# Side-chain recognition between an antibody and a helix-two turn-helix protein

The target is an integration host factor-like helix-two turn-helix domain-containing protein from Actinomycetota. The sequence used here may represent one domain of it.

Target sequence: MAVPVLTNEQRIAASAKAVEVRIKRAALRRQLKESQISFNDVLAVAESDDIVSGMRVVTILESLPGIGKVKAATLMETCEIAFSRRMKGLGTTQAQKLRIALNGRAS

The site is mostly helical. Its first stretch runs from Ile23 to Glu34, a loop contributes Ser35, Gln36 and Ile37, and further helical turns present Asp41, Ala44, Val45, Ser48 and Val52.

The binder is an antibody Fv with this starting sequence: VH: QVQLVQSGAEVKKPGASVKVSCKAFGYTFTKYAIHWVRQAPGQGLEWVGWIFLVSGSTNYAQKFQGRVTMTRDTSISTAYMELSRLRSDDTAVYYCAREKELFSDSRYFDYWGQGTMVTVSS VL: DIQMTQSPSSVSASVGDRVTIACRASQSIDNSLNWYQQRPGKAPQLLIYAANKLESGVPSRFSGSGSGTDFTLTINSLQPEDFATYYCQQFDFKTSTFGGGTKLEIK

This is the structural model for those sequences.
């Protein structure tokens, strides 16, 4: 009978990575909701952090104070960003449109 | 080797300002946050605030809001804390400390500077 | 603001003793509590994070317990290097506060 001995180290590492990803993303969403960091901070981090760059743009927007699912979806549509877009796929022009929309007309 | 090296002791008069520096060595400066903590002589630790080094965003304890400014210069891996309108009860050792892991479910400081004594006396 | 009450303010003990230090939060902080050790004239050093997790390189004679509002640091079999001041720290998304400290003195 097959014994999965050879996969123990791989299984532990994959499980630890999945846990790390979930914890980091949840902590980031809490910090956004609590206004400890801003959308611009997340843009800066996403340039060098694979876990953050892999997050969906709509998920980041929904984590901002005062922005629920409806407002986040409206922002995505207004800025012409596909609903499934991830931070790593967010172009400079689209990021600028979001920054302006989040700050109103002053940016 | 991770190391935080702070500027030297300062003696100031009431009403003046002080700017303390914290230079980081041995790690990628902008991947972390720096916190400032002070300790008055014979007393406990008091959190002052933090700065998110990649963006320069700050968060200050309510007590210091309006008197403290935290900045950084990423080209020389240095964080700064400036405290204005000093009074005698600002006399303390001021530490910088690195937050180990951004966006963690646990937030704590793994490395501390050696401290900078700021003495405010008339 | 979350107030952290630490007790006792000082304790005298001998090498080999078991010492317990308490920390109480004014409201629930779940497990967001850290313990630091500070030797005279030195910066603090992390011992325990998330209430009960030992930092790398910290001897196993140190342990932490508790959740919610009541937390304990325990040092089993005191060593000469353990005579220092100990601080608890609450670190939540909005504020961080330290307990008043517990000075551990050699008897």
């Amino acid at each position: 009978m097959a014994v999965p001995v050879l996969t123990n180290e791989q299984r532990i590492a994959a499980s630890a990575k999945a846990v790390e990803v979930r914890i980091k993303r949840a902590a980031l969403r809490r910090q956004l909701k609590e206004s400890q960091i801003s959308f611009n901070d997340v843009l800066a981090v996403a340039e060098s952090d694979d876990i953050v760059s892999g997050m969906r743009v709509v998920t980041i927007l929904e984590s901002l104070p005062g922005i629920g699912k409806v407002k986040a979806a409206t922002l995505m549509e207004t800025c012409e960003i596909a609903f499934s877009r991830r931070m790593k796929g967010l172009g400079t022009t689209q990021a600028q449109k979001l920054r302006i929309a989040l700050n109103g007309r002053a940016s | 080797q991770v190391q935080l090296v702070q500027s030297g002791a300062e003696v100031k008069k009431p009403g003046a300002s002080v700017k303390v520096s914290c230079k980081a060595f041995g790690y990628t400066f902008t991947k972390y946050a720096i916190h400032w903590v002070r300790q008055a002589p014979g007393q406990g630790l008091e959190w002052v605030g933090w700065i998110f080094l990649v963006s320069g965003s700050t968060n200050y304890a309510q007590k210091f809001q309006g008197r403290v400014t935290m900045t950084r210069d990423t080209s020389i891996s240095t964080a700064y804390m400036e405290l204005s309108r000093l009074r005698s009860d600002d006399t303390a050792v001021y530490y910088c400390a690195r937050e180990k892991e951004l966006f963690s479910d646990s937030r704590y400081f793994d490395y501390w500077g050696q401290g900078t004594m700021v003495t405010v006396s008339s | 603001d979350i107030q952290m009450t630490q007790s006792p303010s000082s304790v005298s003990a001998s090498v080999g003793d078991r010492v317990t230090i308490a920390c109480r939060a004014s409201q629930s902080i779940d497990n967001s509590l850290n313990w630091y050790q500070q030797r005279p004239g030195k910066a603090p050093q992390l011992l325990i994070y998330a209430a009960n997790k030992l930092e790398s390189g910290v001897p196993s004679r140190f342990s932490g317990s508790g959740s919610g509002t009541d937390f304990t640091l325990t040092i089993n079999s005191l060593q000469p290097e353990d005579f220092a001041t100990y601080y608890c720290q609450q670190f939540d998304f909005k504020t961080s506060t330290f307990g008043g400290g517990t000075k551990l003195e050699i008897k």

Binder residues carry the prefix H: for the heavy chain or L: for the light chain, and residues without a prefix belong to the target. Numbering runs sequentially along each chain and follows no antibody scheme. All structures and binding changes come from computation, and none is measured. Each trial is compared with the parent, the best design up to that point.

## 1. Heavy positions 52, 54 and 103 with light position 93

The model suggests that H:Phe52→Val, H:Val54→Lys, H:Phe103→Tyr and L:Phe93→Ile together leave affinity lower than before. In the parent, H:Phe52 rests against Asp41 and Val45, H:Val54 meets Ala44, and L:Phe93 makes a backbone hydrogen bond to Gln36. H:Phe103, in CDR-H3, lies among Lys24, Leu28, Ile37, Val45 and Val52.

The variant cannot be placed reliably and is set aside. A new charge and a hydroxyl beside largely nonpolar surfaces may be costly, but the mutations cannot be judged separately.

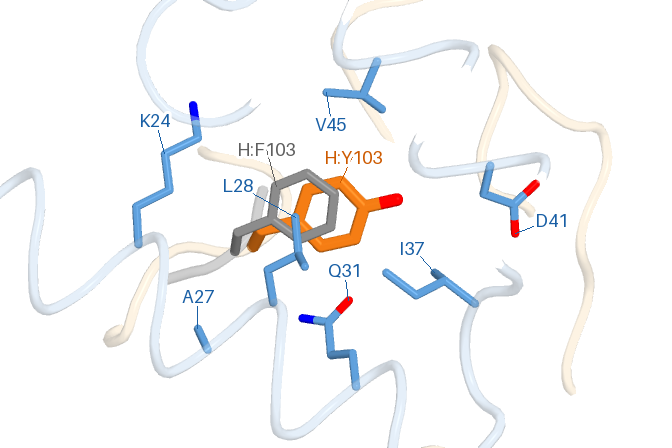
H:Phe103→Tyr is laid onto the parent's pose near Leu28, Ile37 and Val45, with the old side chain gray, the new one orange and target residues blue. These views use one predicted model apiece and draw its polar contacts as dashes; the discussion ignores those that don't recur across predictions.

## 2. Heavy position 105

Taken alone, the H:Asp105→Phe variant is predicted to bind more tightly than the parent. The aspartate in CDR-H3 packs only against Ile23, whereas the ring extends across Ile23, Ala26 and Ala27. The small alanines probably leave a flat, nonpolar patch of helix that suits a phenyl group better than a carboxylate. This variant becomes the parent.

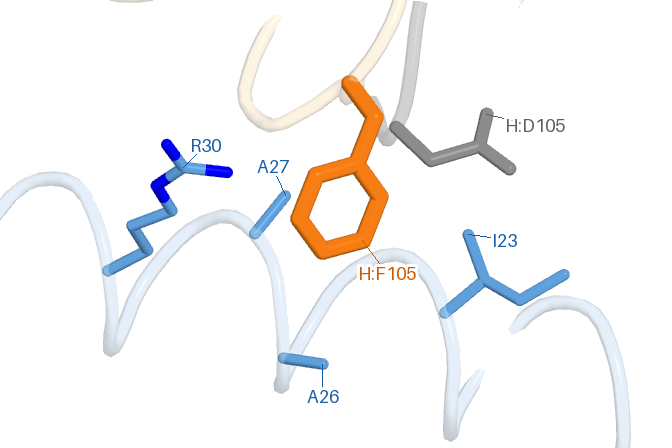
H:Asp105→Phe is shown beside Ile23, Ala26, Ala27 and Arg30.

## 3. Heavy positions 54 and 105 with light positions 93 and 94

The binder is modified through H:Val54→Lys, H:Phe105→Thr, L:Phe93→Ile and L:Lys94→Arg, and its predicted affinity falls sharply. In the parent, L:Phe93 of CDR-L3 lies against Ala27, Arg30, Gln31 and Gln36, sharing a helix with H:Phe105. H:Val54 meets Ala44, while L:Lys94 only grazes Glu34 and Gln36.

No dependable pose emerges. Removing both rings from that helix is a plausible cause, and the parent stays.

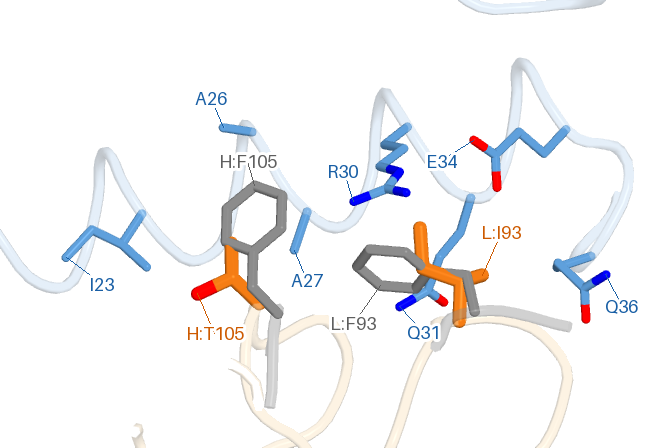
L:Phe93→Ile and H:Phe105→Thr appear with Ile23, Ala27, Arg30, Gln31 and Gln36.

## 4. Heavy position 105 with light position 93

The model suggests that H:Phe105→Thr and L:Phe93→Ile leave affinity far lower than before. This pair therefore suffices for a large loss without the other mutations of trial 3. The variant's pose is uncertain, but short, branched side chains probably cannot cover the surface from Ile23 to Gln36 as the rings do. The share due to each is unknown, and the parent is kept.

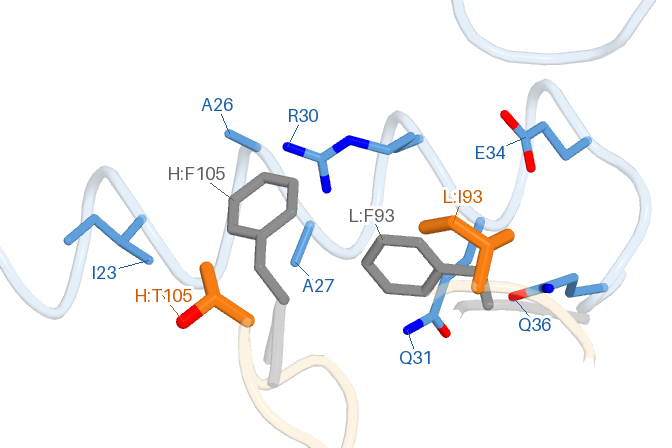
L:Phe93→Ile and H:Phe105→Thr are drawn near Ile23, Ala26, Ala27, Arg30 and Gln36.

## 5. Heavy positions 52 and 105 with light positions 93 and 94

The variant combining H:Phe52→Tyr, H:Phe105→Thr, L:Phe93→Ile and L:Lys94→Arg is expected to bind much less tightly than the parent. Beyond the previous pair, it adds a hydroxyl to the ring that meets Asp41 and Val45 and exchanges one peripheral cation for another. These additions fail to restore a well-defined complex, and nothing is carried forward.

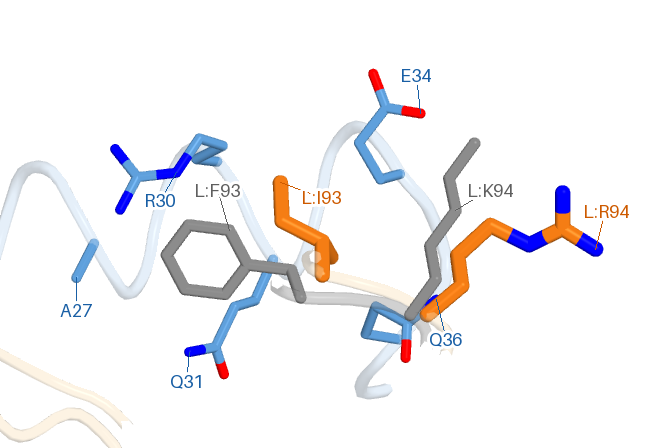
L:Phe93→Ile and L:Lys94→Arg are shown with Arg30, Gln31, Glu34 and Gln36.

## 6. Heavy position 103

With H:Phe103→His as the only mutation, computed affinity drops steeply. The phenylalanine occupies a pocket lined by Leu28, Ile37, Val45 and Val52, with Lys24 alongside. Histidine keeps a flat ring but is smaller and more polar, so burying it probably costs hydration with little in return. The variant has no reliable placement, and the parent stands.

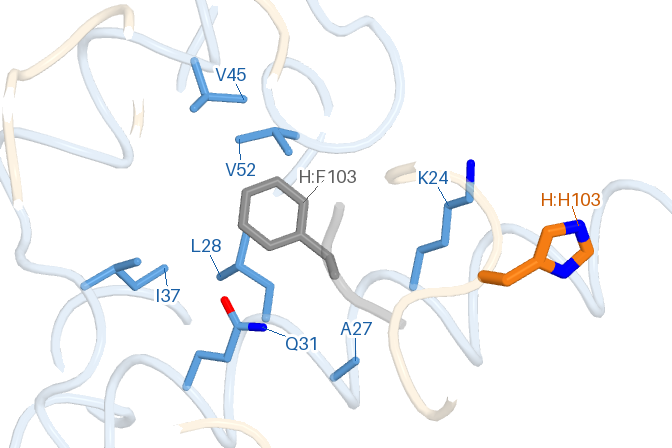
H:Phe103→His is overlaid on the parent's pose among Lys24, Leu28, Ile37, Val45 and Val52.

## 7. Heavy positions 52 and 103 with light positions 92 and 94

The model suggests that H:Phe52→Leu, H:Phe103→Met, L:Asp92→Gln and L:Lys94→Gln leave affinity higher than before. H:Leu52 keeps the contact with Asp41 but gives up Val45. H:Met103 retains Lys24, Leu28 and Val52 while losing Ile37 and Val45.

In CDR-L3, L:Gln92 brushes Glu34 and Gln36 as well as Arg30, which the aspartate also grazes. L:Gln94 settles against Ser35, and the unchanged L:Phe93 loses its packing with Arg30 and Gln31. These contacts do not readily explain the gain. All four mutations pass into the new parent.

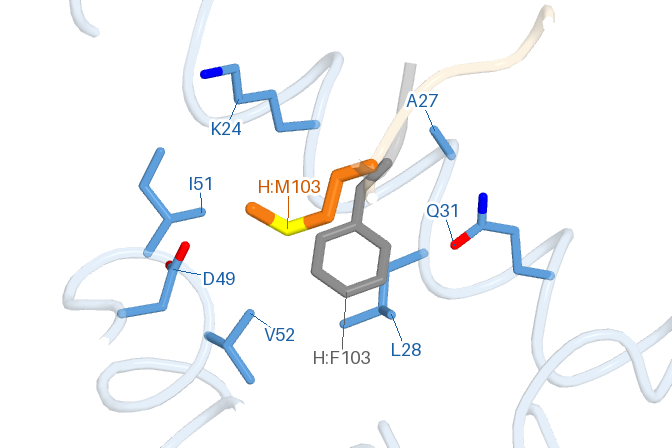
H:Phe103→Met is shown with Lys24, Leu28, Ile51 and Val52.

## 8. Heavy position 102

Taken alone, the H:Leu102→Asn variant is predicted to bind far less tightly than the parent. The leucine makes a backbone hydrogen bond to Gln31, which asparagine could in principle preserve, yet the variant finds no convincing pose. One possibility is that the leucine side chain helps shape CDR-H3 next to the pocket residue. Leucine is retained.

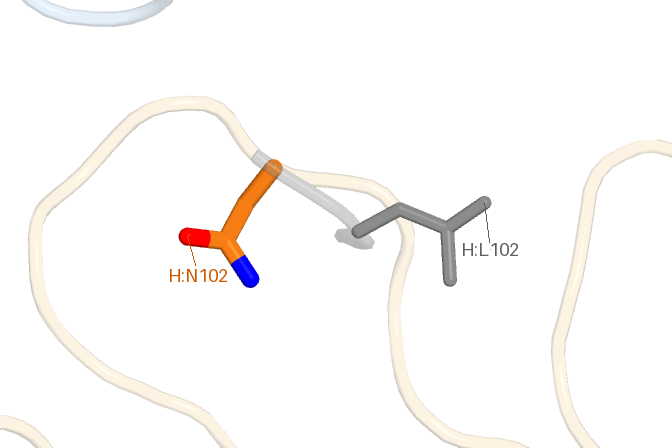
H:Leu102→Asn is laid onto the parent's pose, with no target residue near enough to be drawn.

## 9. Heavy position 105 with light position 93, revisited

H:Phe105→Thr and L:Phe93→Ile now modify the current parent, and modelled affinity falls. H:Phe105 covers Ile23, Ala26, Ala27 and Arg30, whereas threonine merely skims the last two. At light position 93, packing against Glu34 gives way to a backbone hydrogen bond to Gln36, and elsewhere H:Trp50 gains contact with Ile37. These additions apparently do not repay the lost packing, so the parent remains.

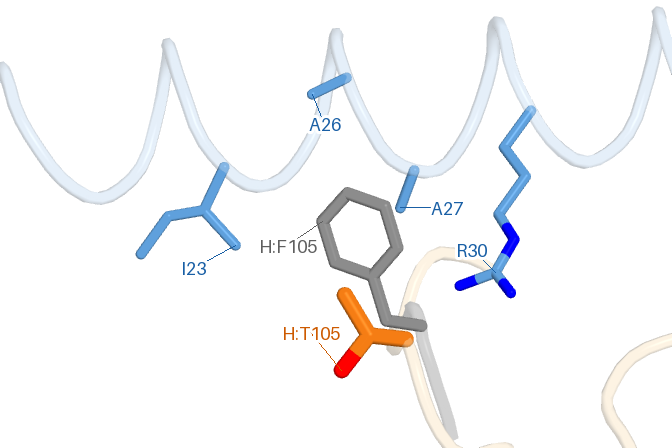
H:Phe105→Thr appears beside Ile23, Ala26, Ala27 and Arg30.

## 10. Heavy positions 50, 55, 104 and 107

The model suggests that H:Trp50→Ser, H:Ser55→Met, H:Ser104→Glu and H:Arg107→Lys leave affinity much lower than before. In the parent, H:Ser55 hydrogen-bonds to Asp41 and H:Arg107 to Gln36. H:Trp50 lightly touches Gln36 and Ile37, as H:Ser104 does Ala27 and Gln31.

Methionine cannot replace a hydroxyl as a donor to a carboxylate, and lysine lacks arginine's bonding geometry. Either could matter, but with four mutations and no trustworthy pose the cause remains open. The parent is unchanged.

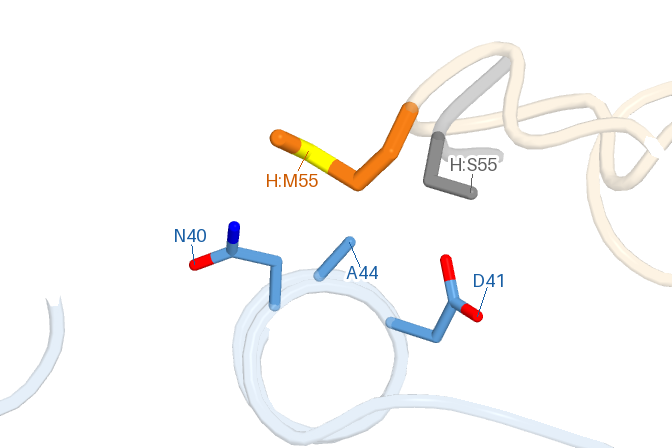
H:Ser55→Met is superimposed on the parent's pose near Asn40, Asp41 and Ala44.

## 11. Heavy position 105 with light position 94

The variant carrying H:Phe105→Tyr and L:Gln94→Leu is expected to bind less tightly than the parent. Tyrosine keeps Ala27 and Arg30 but loses Ile23 and Ala26, while L:Leu94 reaches Gln36 in addition to Ser35. H:Met103 also shifts, leaving Lys24 and Val52 for Ile37, Val42 and Val45. The hydroxyl may draw the ring off its nonpolar patch, although the leucine could also contribute. Neither mutation is kept.

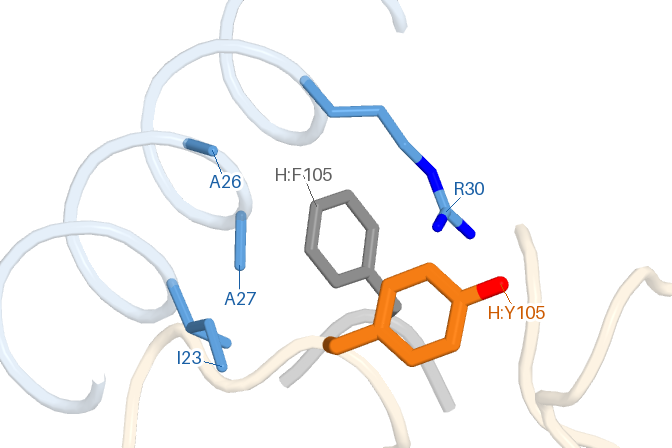
H:Phe105→Tyr is drawn with Ile23, Ala26, Ala27 and Arg30.

## 12. Heavy positions 102 and 103

The binder is altered through H:Leu102→His and H:Met103→Leu, and its predicted affinity falls a long way. The parent's residues supply the backbone bond to Gln31 and the packing against Lys24, Leu28 and Val52. The variant's contacts cannot be assigned with confidence. Given trial 8, losing H:Leu102 might be enough, though a branched side chain may also fit the pocket poorly. The parent stays.

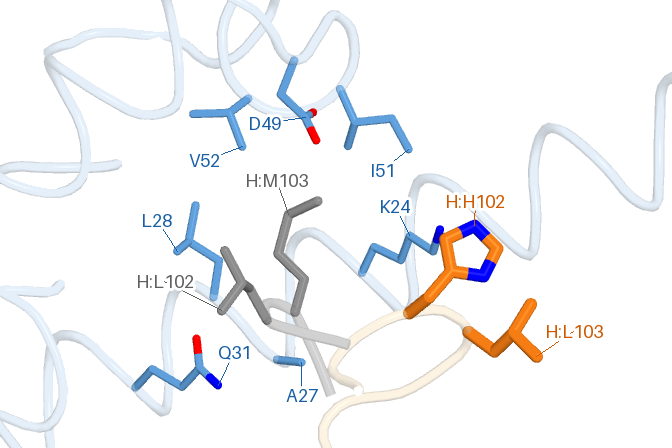
H:Met103→Leu and H:Leu102→His are laid onto the parent's pose near Lys24, Leu28, Gln31 and Val52.

## 13. Heavy position 103 with light position 94

The model suggests that H:Met103→Phe and L:Gln94→Lys, both returns to starting residues, leave affinity higher than before. The ring regains Ile37 and Val45 while holding Lys24, Leu28 and Val52. L:Lys94 trades packing against Ser35 for glancing contacts from Glu34 to Gln36. Elsewhere, H:Trp50 meets Ile37 and H:Asn59 hydrogen-bonds to the backbone of Gln36.

Fuller occupation of the pocket is a likely explanation, although the two mutations are not separated. This variant becomes the parent, retaining H:Leu52 and L:Gln92 from trial 7.

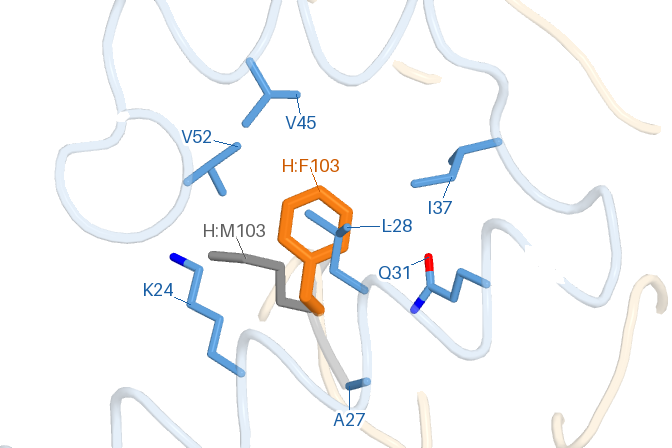
H:Met103→Phe is shown among Lys24, Leu28, Ile37, Val45 and Val52.

## 14. Heavy positions 103, 105 and 107 with light position 93

The variant with H:Phe103→Leu, H:Phe105→Asp, H:Arg107→Thr and L:Phe93→Gln is predicted to bind far more weakly than the parent. H:Leu103 no longer reaches Lys24 or Val52. H:Asp105 gains a salt bridge to Arg30 and a hydrogen bond to Gln31 but abandons Ile23 and Ala26. H:Thr107 loses the bond to Gln36, and the new contacts of H:Trp50 and H:Asn59 disappear. L:Gln93 keeps the backbone bond to Gln36 and packs against Arg30 instead of Glu34.

The added polar interactions seem unable to offset such widespread losses, and the variant is dropped.

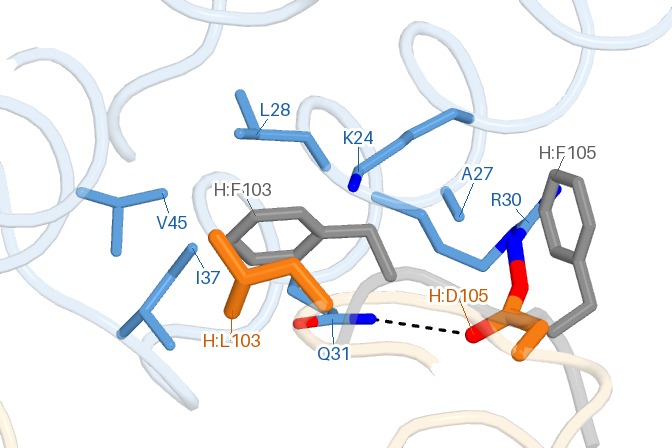
H:Phe103→Leu and H:Phe105→Asp appear with Ala27, Leu28, Arg30, Gln31, Ile37 and Val45.

## 15. Heavy position 102, revisited

With H:Leu102→Phe as the sole mutation, computed affinity falls markedly. In this parent the leucine only grazes Val45. Phenylalanine packs against Ile37, and H:Glu101 gains a salt bridge to Lys24, while H:Val54 loses Val45. The contacts do not account for so large a drop, which again hints at a role for leucine in loop shape. The parent is kept.

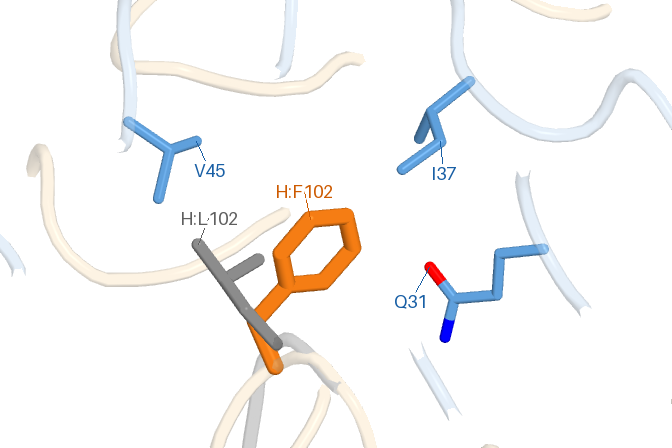
H:Leu102→Phe is drawn near Gln31, Ile37 and Val45.

## 16. Heavy positions 31 and 103

The model suggests that H:Lys31→Gln and H:Phe103→Trp leave affinity lower than before. Heavy position 31, in CDR-H1, makes only faint contact with Ser48 in either form. Tryptophan keeps all of phenylalanine's partners and adds Gln31, Asp49 and Ile51, with a hydrogen bond to Asp49. The larger ring may crowd the pocket, but the contacts do not show this, and an effect of H:Gln31 cannot be excluded. The parent stands.

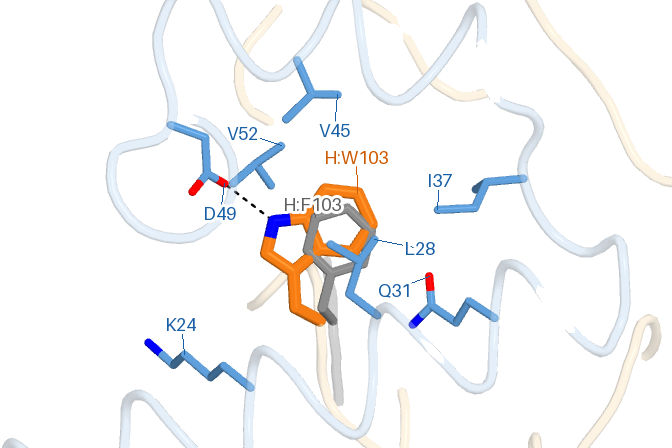
H:Phe103→Trp is shown with Leu28, Gln31, Ile37, Val45, Asp49 and Val52.

## What the target asks of a binder

The best design is that of trial 13. It differs from the start by H:Phe52→Leu, H:Asp105→Phe and L:Asp92→Gln, has a confidently modelled interface, and is predicted to bind far more tightly.

Final sequence: VH: QVQLVQSGAEVKKPGASVKVSCKAFGYTFTKYAIHWVRQAPGQGLEWVGWILLVSGSTNYAQKFQGRVTMTRDTSISTAYMELSRLRSDDTAVYYCAREKELFSFSRYFDYWGQGTMVTVSS VL: DIQMTQSPSSVSASVGDRVTIACRASQSIDNSLNWYQQRPGKAPQLLIYAANKLESGVPSRFSGSGSGTDFTLTINSLQPEDFATYYCQQFQFKTSTFGGGTKLEIK

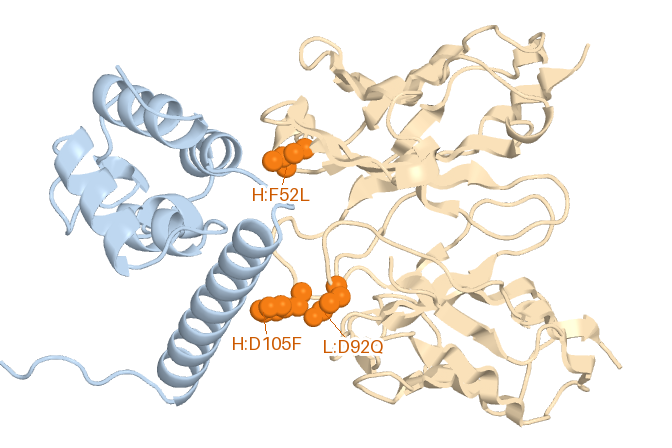
The final complex shows the target in pale blue and the binder in pale orange, with side chains that differ from the start as orange spheres.

The predictions favor two phenyl rings in CDR-H3. H:Phe103 fills the pocket formed by Lys24, Leu28, Ile37, Val45 and Val52, while H:Phe105 covers the helix face of Ile23, Ala26, Ala27 and Arg30. Histidine at heavy position 103 is strongly disfavored and methionine appears tolerable. Tyrosine, leucine and tryptophan there occur only alongside other mutations, always in poorer variants. Heavy position 102 favors leucine despite its sparse contacts, since both asparagine and phenylalanine bring large predicted losses.

Around this core, the favored design offers the hydroxyls of H:Ser55 and H:Ser57 to Asp41, and hydrogen bonds from H:Asn59, H:Arg107 and the L:Phe93 backbone to Gln36. L:Asp30 forms a salt bridge with the target's Arg30. H:Trp50, H:Leu52, H:Val54 and the L:Phe93 ring add packing. None of these positions is tested singly, and H:Leu52 and L:Gln92 are supported only as a pair.

The predictions argue against polar side chains on the two nonpolar surfaces and against replacing H:Phe105 and L:Phe93 together with short, branched residues. They favor preserving close hydrophobic fit, even where an alternative offers an extra salt bridge or hydrogen bond.